Editing a nanobody against a Thermotogales DUF5659 protein

The surface that the binder covers is a stretch of beta strands and connecting loops on a DUF5659 domain-containing protein from Thermotogales. The binder is a nanobody with three variable loops, CDR1, CDR2 and CDR3. All structures and effects on binding described here come from a prediction model, not from experiments.

Target sequence: MREMSDFEKLSSMLIQYAAMLNTKIWICEKIGRRLSCIARAGDERYTESFIVYEDEKYLMFAEREIDEDEYVLIREIIERVKEMREPSESSDLKE

Starting nanobody: QVQLVESGGGLVQAGGSLRLSCAASGRTSGINIMGWFRQAPGKEREFVAAIIVISGSTYYADSVKGRFTISRDNAKNTVYLQMNSLKPEDTAVYYCAANRYVGPDGDPFGNFNYWGQGTQVTVSS

The two are predicted to dock like this:
Amino acid sequence: MREMSDFEKLSSMLIQYAAMLNTKIWICEKIGRRLSCIARAGDERYTESFIVYEDEKYLMFAEREIDEDEYVLIREIIERVKEMREPSESSDLKE
Amino acid sequence: QVQLVESGGGLVQAGGSLRLSCAASGRTSGINIMGWFRQAPGKEREFVAAIIVISGSTYYADSVKGRFTISRDNAKNTVYLQMNSLKPEDTAVYYCAANRYVGPDGDPFGNFNYWGQGTQVTVSS
């Protein structure tokens, strides 16, 4: 039995939200001015995208504008991303 | 279809200040990023500063950090570039730029779709 990667875990979570919003969604982590995508719901093809969320660490993109009443889902997505990437345990302690 | 109109350029002595403005009109909903580029004679256009519309986060080229400040008037779809401590090397045509669509890969500031006509800034020594 293979453990899912962090990318696969985040992407599996994201698929439900992408279906509810009827759009592809990408989430990327900022590394300076560059982006490293950490989750994707949708195919790999380059398409036009809209920034729907941004903070110090993350950018989130969708293929369409998100209506004001839909932003509750955007907030839920980012909350779950932060929970999955920033656990409360101290498992990252060095030896 | 977005129209960008720059203003505020001119001639200024080294050490002086200028404030550039860029007003966006037309179909402005969905603009993701607004920013400033500049092009000196005989050189390639270079990034100066950008602001992400939804969050207000700002980004600067190393050559202007601490001297230039980008800001945005939320109510008017207008961005500003406050340029302080100007040097002769800042002489260029300054272009306002906007991006309604951003690909998730690479440098998000490399794919601007809309450009103004430019405003000349000349810094005398």

Residues are numbered sequentially along each chain, without an antibody numbering scheme. Each step edits the nanobody and is compared with the reference, the best design so far. The first reference is the starting nanobody, which the model cannot place reliably on the target.

What happens with arginine in place of Gly30 in CDR1 and serine in place of Ile54 in CDR2? Computed binding goes down. One edit adds a long, charged side chain and the other removes a hydrophobic one, but neither design docks reliably, so no contacts explain the result. The reference stays.

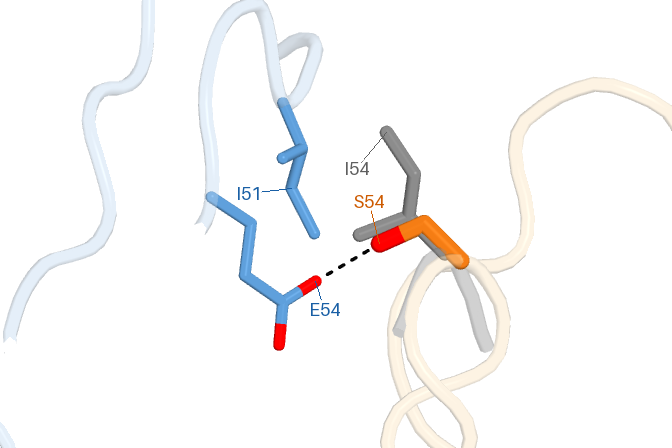
Serine in place of Ile54 near target Ile51 and Glu54, with the old binder laid onto the new pose; in close-ups the old side chain is gray, the new one orange and target residues blue. The close-ups each come from a single predicted structure, whose polar contacts are dashed; a bond that most other predictions lack is treated as absent in the text.

How about aspartate in place of Ser57 in CDR2, with leucine in place of Tyr101 in CDR3? This variant is predicted to bind worse and is dropped. Its position on the target remains uncertain, so the loss cannot be traced to the added charge or the missing ring.

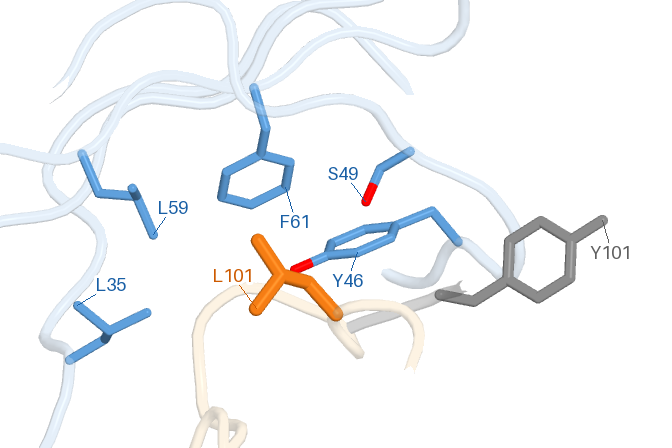
Leucine in place of Tyr101 near target Tyr46, Ser49 and Phe61, with the old binder laid onto the new pose.

What comes of leucine in place of Asn32 in CDR1 and phenylalanine in place of Ile52 in CDR2? The pair is computed to be unfavorable and is not kept. Both edits add hydrophobic surface, but there is still no dependable complex to interpret.

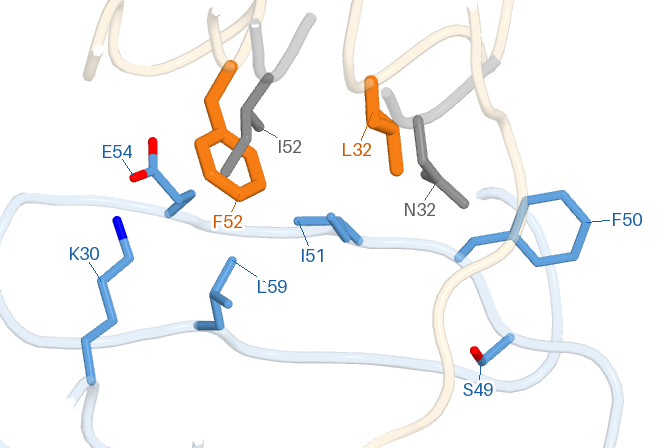
Leucine in place of Asn32 and phenylalanine in place of Ile52, with target Phe50, Ile51 and Glu54.

What if CDR3 has phenylalanine in place of Tyr101 and asparagine in place of Asp107? Computed binding is about the same. Removing a hydroxyl and a negative charge preserves the shapes of both side chains and leaves the docking unresolved. The starting nanobody remains the reference.

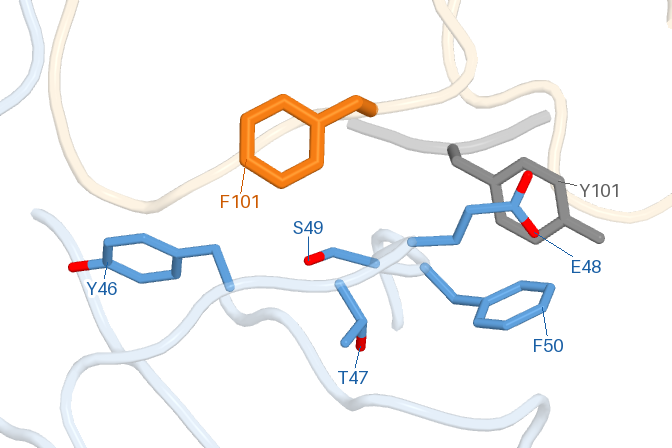
Phenylalanine in place of Tyr101, with the target stretch from Tyr46 to Phe50.

How does CDR3 fare with lysine in place of Gly103 and tryptophan in place of Asp107? The modelled interaction gets stronger, and both edits enter the reference. The model now settles on a pose. Lys103 lies against the target's Tyr46, while Trp107 rests on the target's Lys30, Leu35 and Leu59. The long lysine chain and broad indole ring may both supply surface to bury, though this step cannot divide the credit.

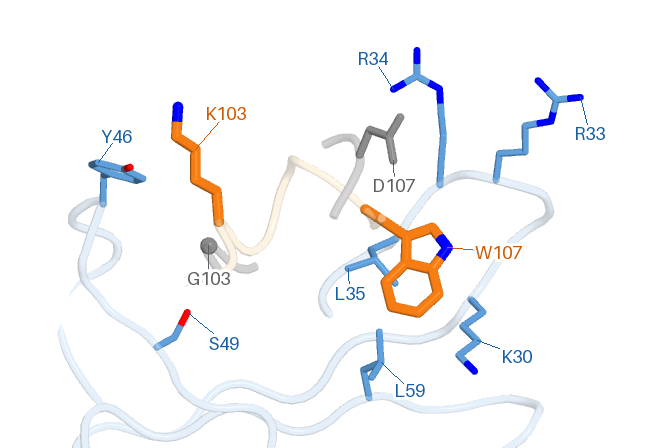
Lysine in place of Gly103 and tryptophan in place of Asp107, with target Lys30, Leu35, Tyr46 and Leu59.

What follows from arginine in place of Asn32 in CDR1 and valine in place of Tyr59 in CDR2? Computed binding drops sharply, and the variant is discarded. In the reference, Asn32 hydrogen-bonds to the backbone of target Ser49 and Ile51 and touches target Phe50 and Ile51. The binder's Tyr59 hydrogen-bonds to target Lys30 and Glu54. The variant has no reliable pose, perhaps because arginine is too long for the asparagine's role, or because valine lacks tyrosine's reach and hydroxyl.

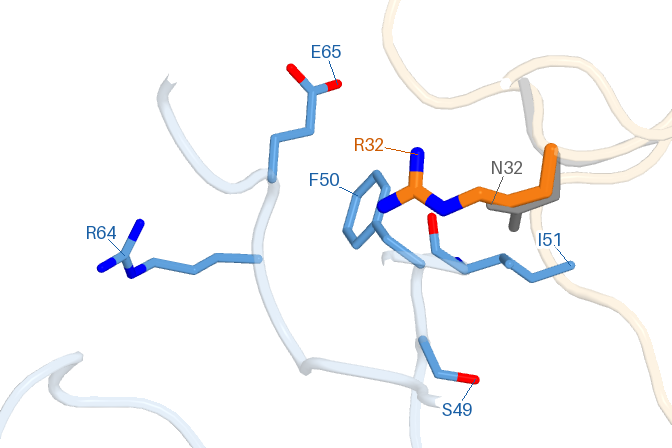
Arginine in place of Asn32 near target Ser49, Phe50 and Ile51, with the variant laid onto the earlier design's pose.

And asparagine in place of Ser55 in CDR2, with tryptophan in place of Tyr101 in CDR3? These edits are predicted to weaken binding greatly, so the reference holds. Ser55 hydrogen-bonds to the target's Glu54, and Tyr101 leans on the target's Glu48. With larger residues at both sites the model loses track of the complex, so crowding is only a possible cause.

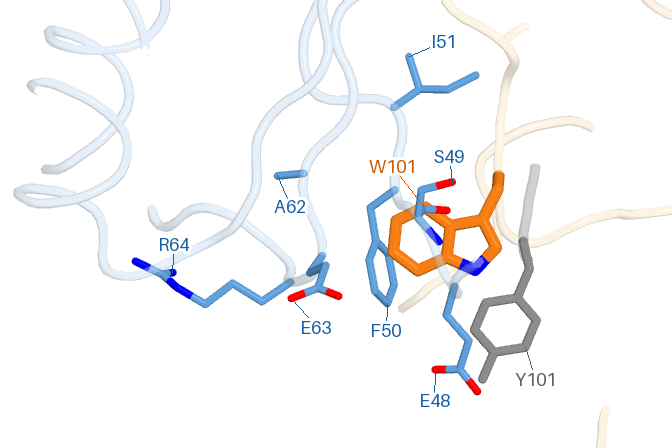
Tryptophan in place of Tyr101 near target Glu48, Ser49 and Phe50, with the variant laid onto the earlier design's pose.

What does CDR2 do with leucine in place of Ile54 and glycine in place of Ser55? The modelled interaction gets weaker, and neither edit is kept. Where isoleucine touches target Ile51, leucine meets target Val52 and Tyr53. Glycine bonds to target Glu54 through its backbone, but the binder's Tyr59 loses its own bond to that glutamate. CDR3 both gains and loses contacts, so the cost may lie in the disturbed bonding around the glutamate.

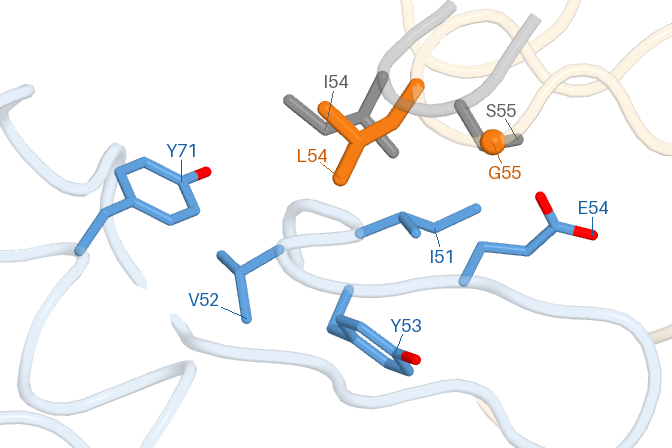
Leucine in place of Ile54 and glycine in place of Ser55, with the target stretch from Ile51 to Glu54.

What is the effect of isoleucine in place of Val102 and leucine in place of Pro108, both in CDR3? Computed binding rises steeply, and this design becomes the reference. Ile102 keeps valine's contacts with target Ile51 and Phe61, adds target Ser49, and bonds through its backbone to target Tyr46 and Ser49. Pro108 only grazes target Arg33, whereas Leu108 forms a backbone-to-backbone hydrogen bond with it and nestles against it and target Leu35.

Leucine has the backbone NH that proline lacks, and isoleucine is a carbon larger than valine, so either could improve the fit. Elsewhere, the backbones of the binder's Tyr60 and Arg100 gain bonds to the target, while Trp107 leaves target Lys30 and Leu35.

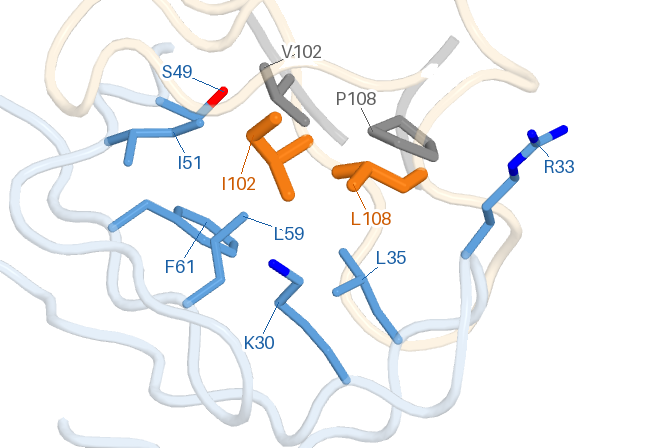
Isoleucine in place of Val102 and leucine in place of Pro108, with target Arg33, Leu35, Ile51 and Phe61.

Does anything change with asparagine in place of Ser29 in CDR1 and tyrosine in place of Arg100 in CDR3? Predicted binding is roughly level, and the reference stays. Serine's hydrogen bond to target Glu65 fades to a glancing contact. Arginine's salt bridge to target Glu48 disappears, although Tyr100 still bonds through its backbone to target Ser49. Neither lost interaction seems essential here, perhaps because exposed polar groups are also well satisfied by water.

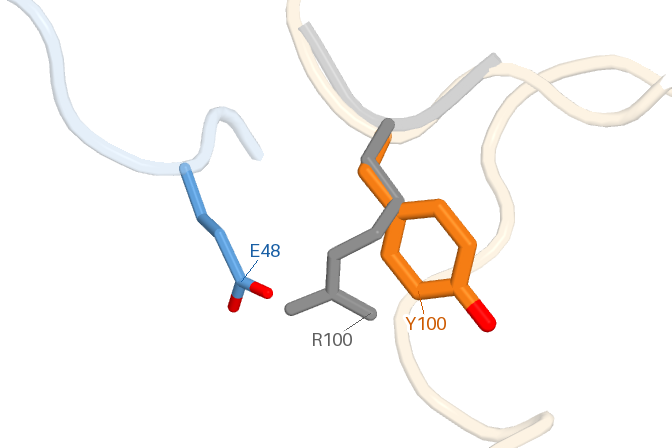
Tyrosine in place of Arg100, with target Glu48.

What about leucine in place of Pro104 and glutamine in place of Phe109 in CDR3? The pair is computed to be highly unfavorable and is set aside. Pro104 sits against the target's aromatic Trp26, Tyr46 and Phe61 and shares a backbone hydrogen bond with target Cys37. Phe109 lies against target Arg33. The variant cannot be placed with confidence, which may reflect the loss of proline's compact, rigid ring or of the aromatic face beside the arginine.

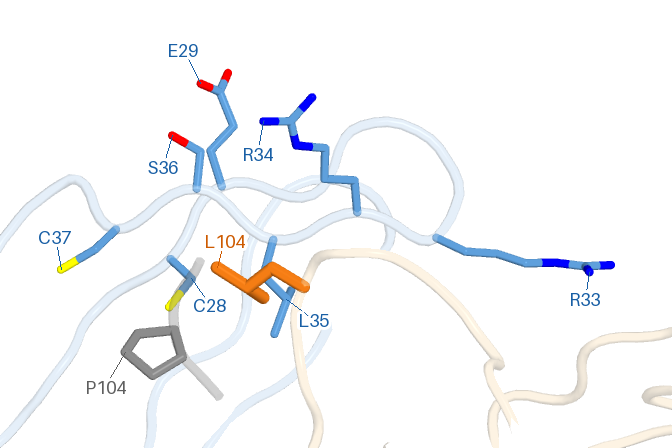
Leucine in place of Pro104 near target Leu35, Ser36 and Cys37, with the variant laid onto the earlier design's pose.

How does the design respond to lysine in place of Asn32 in CDR1 and proline in place of Leu108 in CDR3? It is predicted to bind much worse, and the edits are dropped. No trustworthy pose remains. Lysine cannot both donate and accept hydrogen bonds as Asn32 can along the backbone of target Ser49 and Ile51, and proline cannot donate a backbone bond to target Arg33. Either change could be responsible.

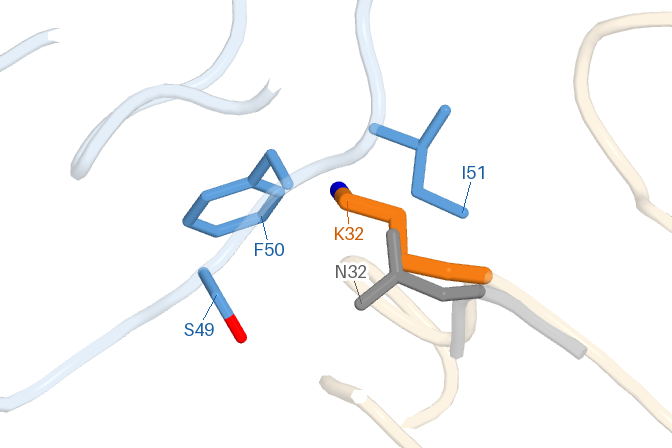
Lysine in place of Asn32 near target Ser49, Phe50 and Ile51, with the variant laid onto the earlier design's pose.

Where do asparagine in place of Arg100 and glycine in place of Leu108 take CDR3? Computed binding falls a long way, leaving the reference unchanged. Asn100 loses the salt bridge to target Glu48 and only brushes target Ser49 and Phe50. Gly108 has no lasting contact where leucine engages target Arg33 and Leu35. Since the earlier Tyr100 variant gives up that salt bridge at little predicted cost, the missing leucine or the backbone bond lost at position 100 seems a likelier cause.

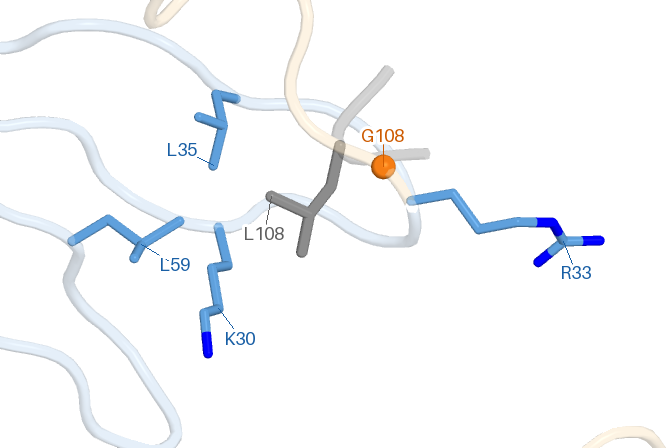
Glycine in place of Leu108, with target Lys30, Arg33, Leu35 and Leu59.

What results from glutamate in place of Ser55 and tyrosine in place of Ser57 in CDR2? The edits are predicted to weaken binding and are not carried forward. Both serines hydrogen-bond to target Glu54, and neither replacement does. Glu55 instead brings a like charge against it. Tyr57 spreads across target Glu54, Asp55 and Glu56 and bonds to the backbone of the last, apparently without making up the loss.

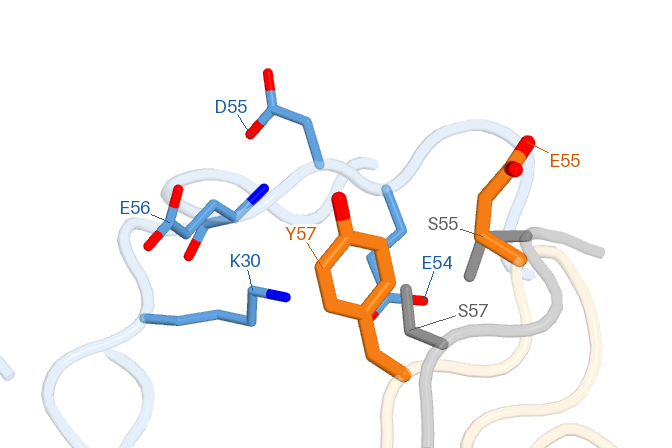
Glutamate in place of Ser55 and tyrosine in place of Ser57, with target Glu54, Asp55 and Glu56.

What happens in CDR3 with threonine in place of Ile102 and serine in place of Pro104? The modelled interaction gets far weaker, so the reference stands. Thr102 still reaches target Ser49 and Phe61 but loses target Ile51. Ser104 hydrogen-bonds to target Tyr46, giving up proline's aromatic contacts and its backbone bond to target Cys37. The binder's Asp105 also lets go of that cysteine's backbone. Small polar side chains probably cover this hydrophobic patch poorly.

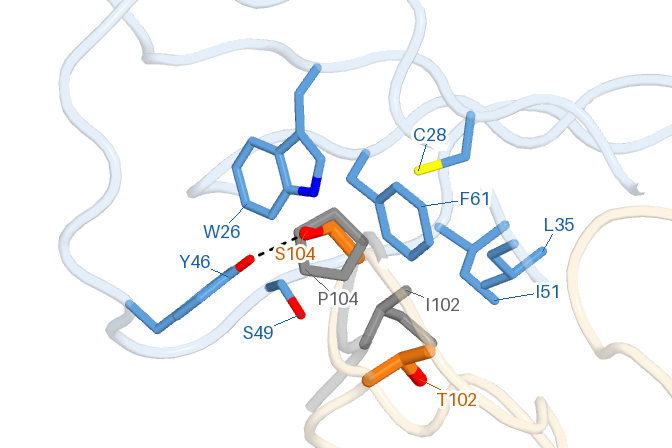
Threonine in place of Ile102 and serine in place of Pro104, with target Trp26, Tyr46, Ile51 and Phe61.

How do tyrosine in place of Asn32 in CDR1 and asparagine in place of Arg100 in CDR3 work out? The variant is predicted to bind far worse and is rejected. Its docking is unresolved. A bulky ring may not fit where Asn32 meets the backbone of target Ser49 and Ile51, but Asn100 also appears in an earlier large predicted loss, so the blame cannot be assigned.

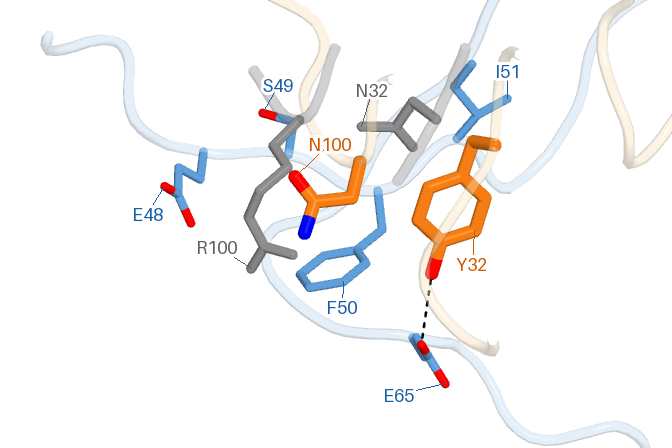
Tyrosine in place of Asn32 and asparagine in place of Arg100, near target Glu48 to Ile51, with the variant laid onto the earlier design's pose.

What does CDR3 make of leucine in place of Tyr101 and aspartate in place of Trp107? Computed binding goes up, and both edits join the reference. Leu101 lies along target Tyr46, Thr47 and Glu48 as tyrosine does, though without the hydrogen bond to the backbone of Thr47. Where Trp107 rests on target Arg33 and Arg34, Asp107 forms a salt bridge with Arg33, a charge match that may explain the gain. Aspartate is the starting residue here and Leu101 is part of an earlier predicted loss, so an edit's worth may depend on the residues around it.

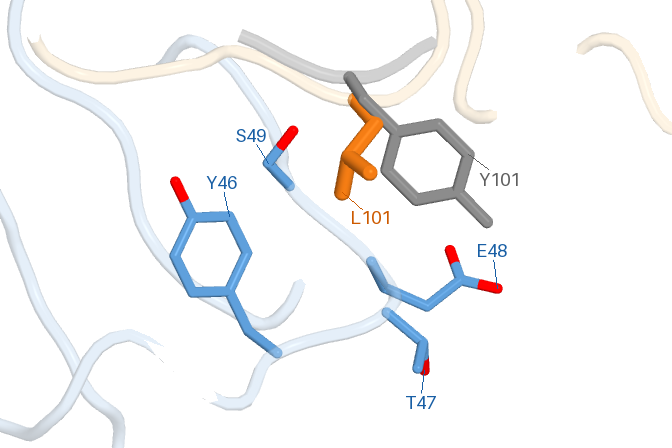
Leucine in place of Tyr101, with target Tyr46, Thr47, Glu48 and Ser49.

This design is the best overall. It docks with confidence and is predicted to bind far better than the start, from which it differs only in CDR3, at Leu101, Ile102, Lys103 and Leu108.

Final nanobody: QVQLVESGGGLVQAGGSLRLSCAASGRTSGINIMGWFRQAPGKEREFVAAIIVISGSTYYADSVKGRFTISRDNAKNTVYLQMNSLKPEDTAVYYCAANRLIKPDGDLFGNFNYWGQGTQVTVSS

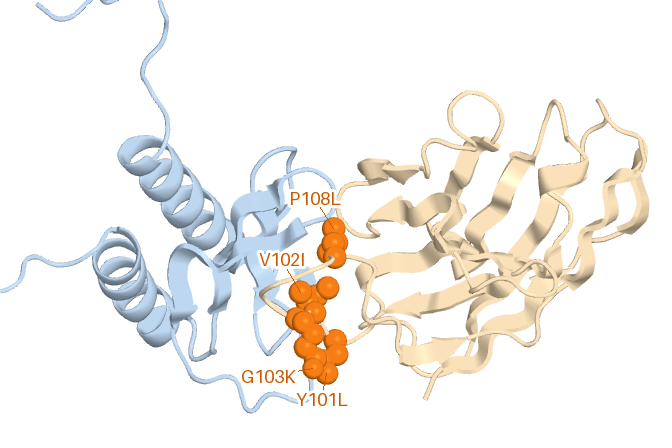
The whole final complex, with the target pale blue, the binder pale orange and the side chains that differ from the start as orange spheres.

Edits come in pairs throughout, so preferences at single positions are inferences. The predictions favor a CDR3 that combines hydrophobic contact with hydrogen bonds to the target's backbone. Ile102 and Pro104 cover the patch formed by target Trp26, Ile51 and Phe61, while binder residues 104, 105, 106 and 108 bond to the backbone of target Cys37, Leu35 and Arg33. Around target Arg33, the model prefers an acid at binder position 107, leucine at 108 and an aromatic ring at 109. Position 101 accepts leucine, position 100 tolerates arginine or tyrosine, and Lys103 has no clear contact in the final complex.

Outside CDR3, the predictions favor the small amide of Asn32 against the backbone of target Ser49 and Ile51, and the hydroxyls of Ser55, Ser57 and Tyr59 around target Glu54. In the binder, they argue against larger residues at 32, an acid at 55, asparagine at 100, small polar residues at 102 and 104, and proline or glycine at 108.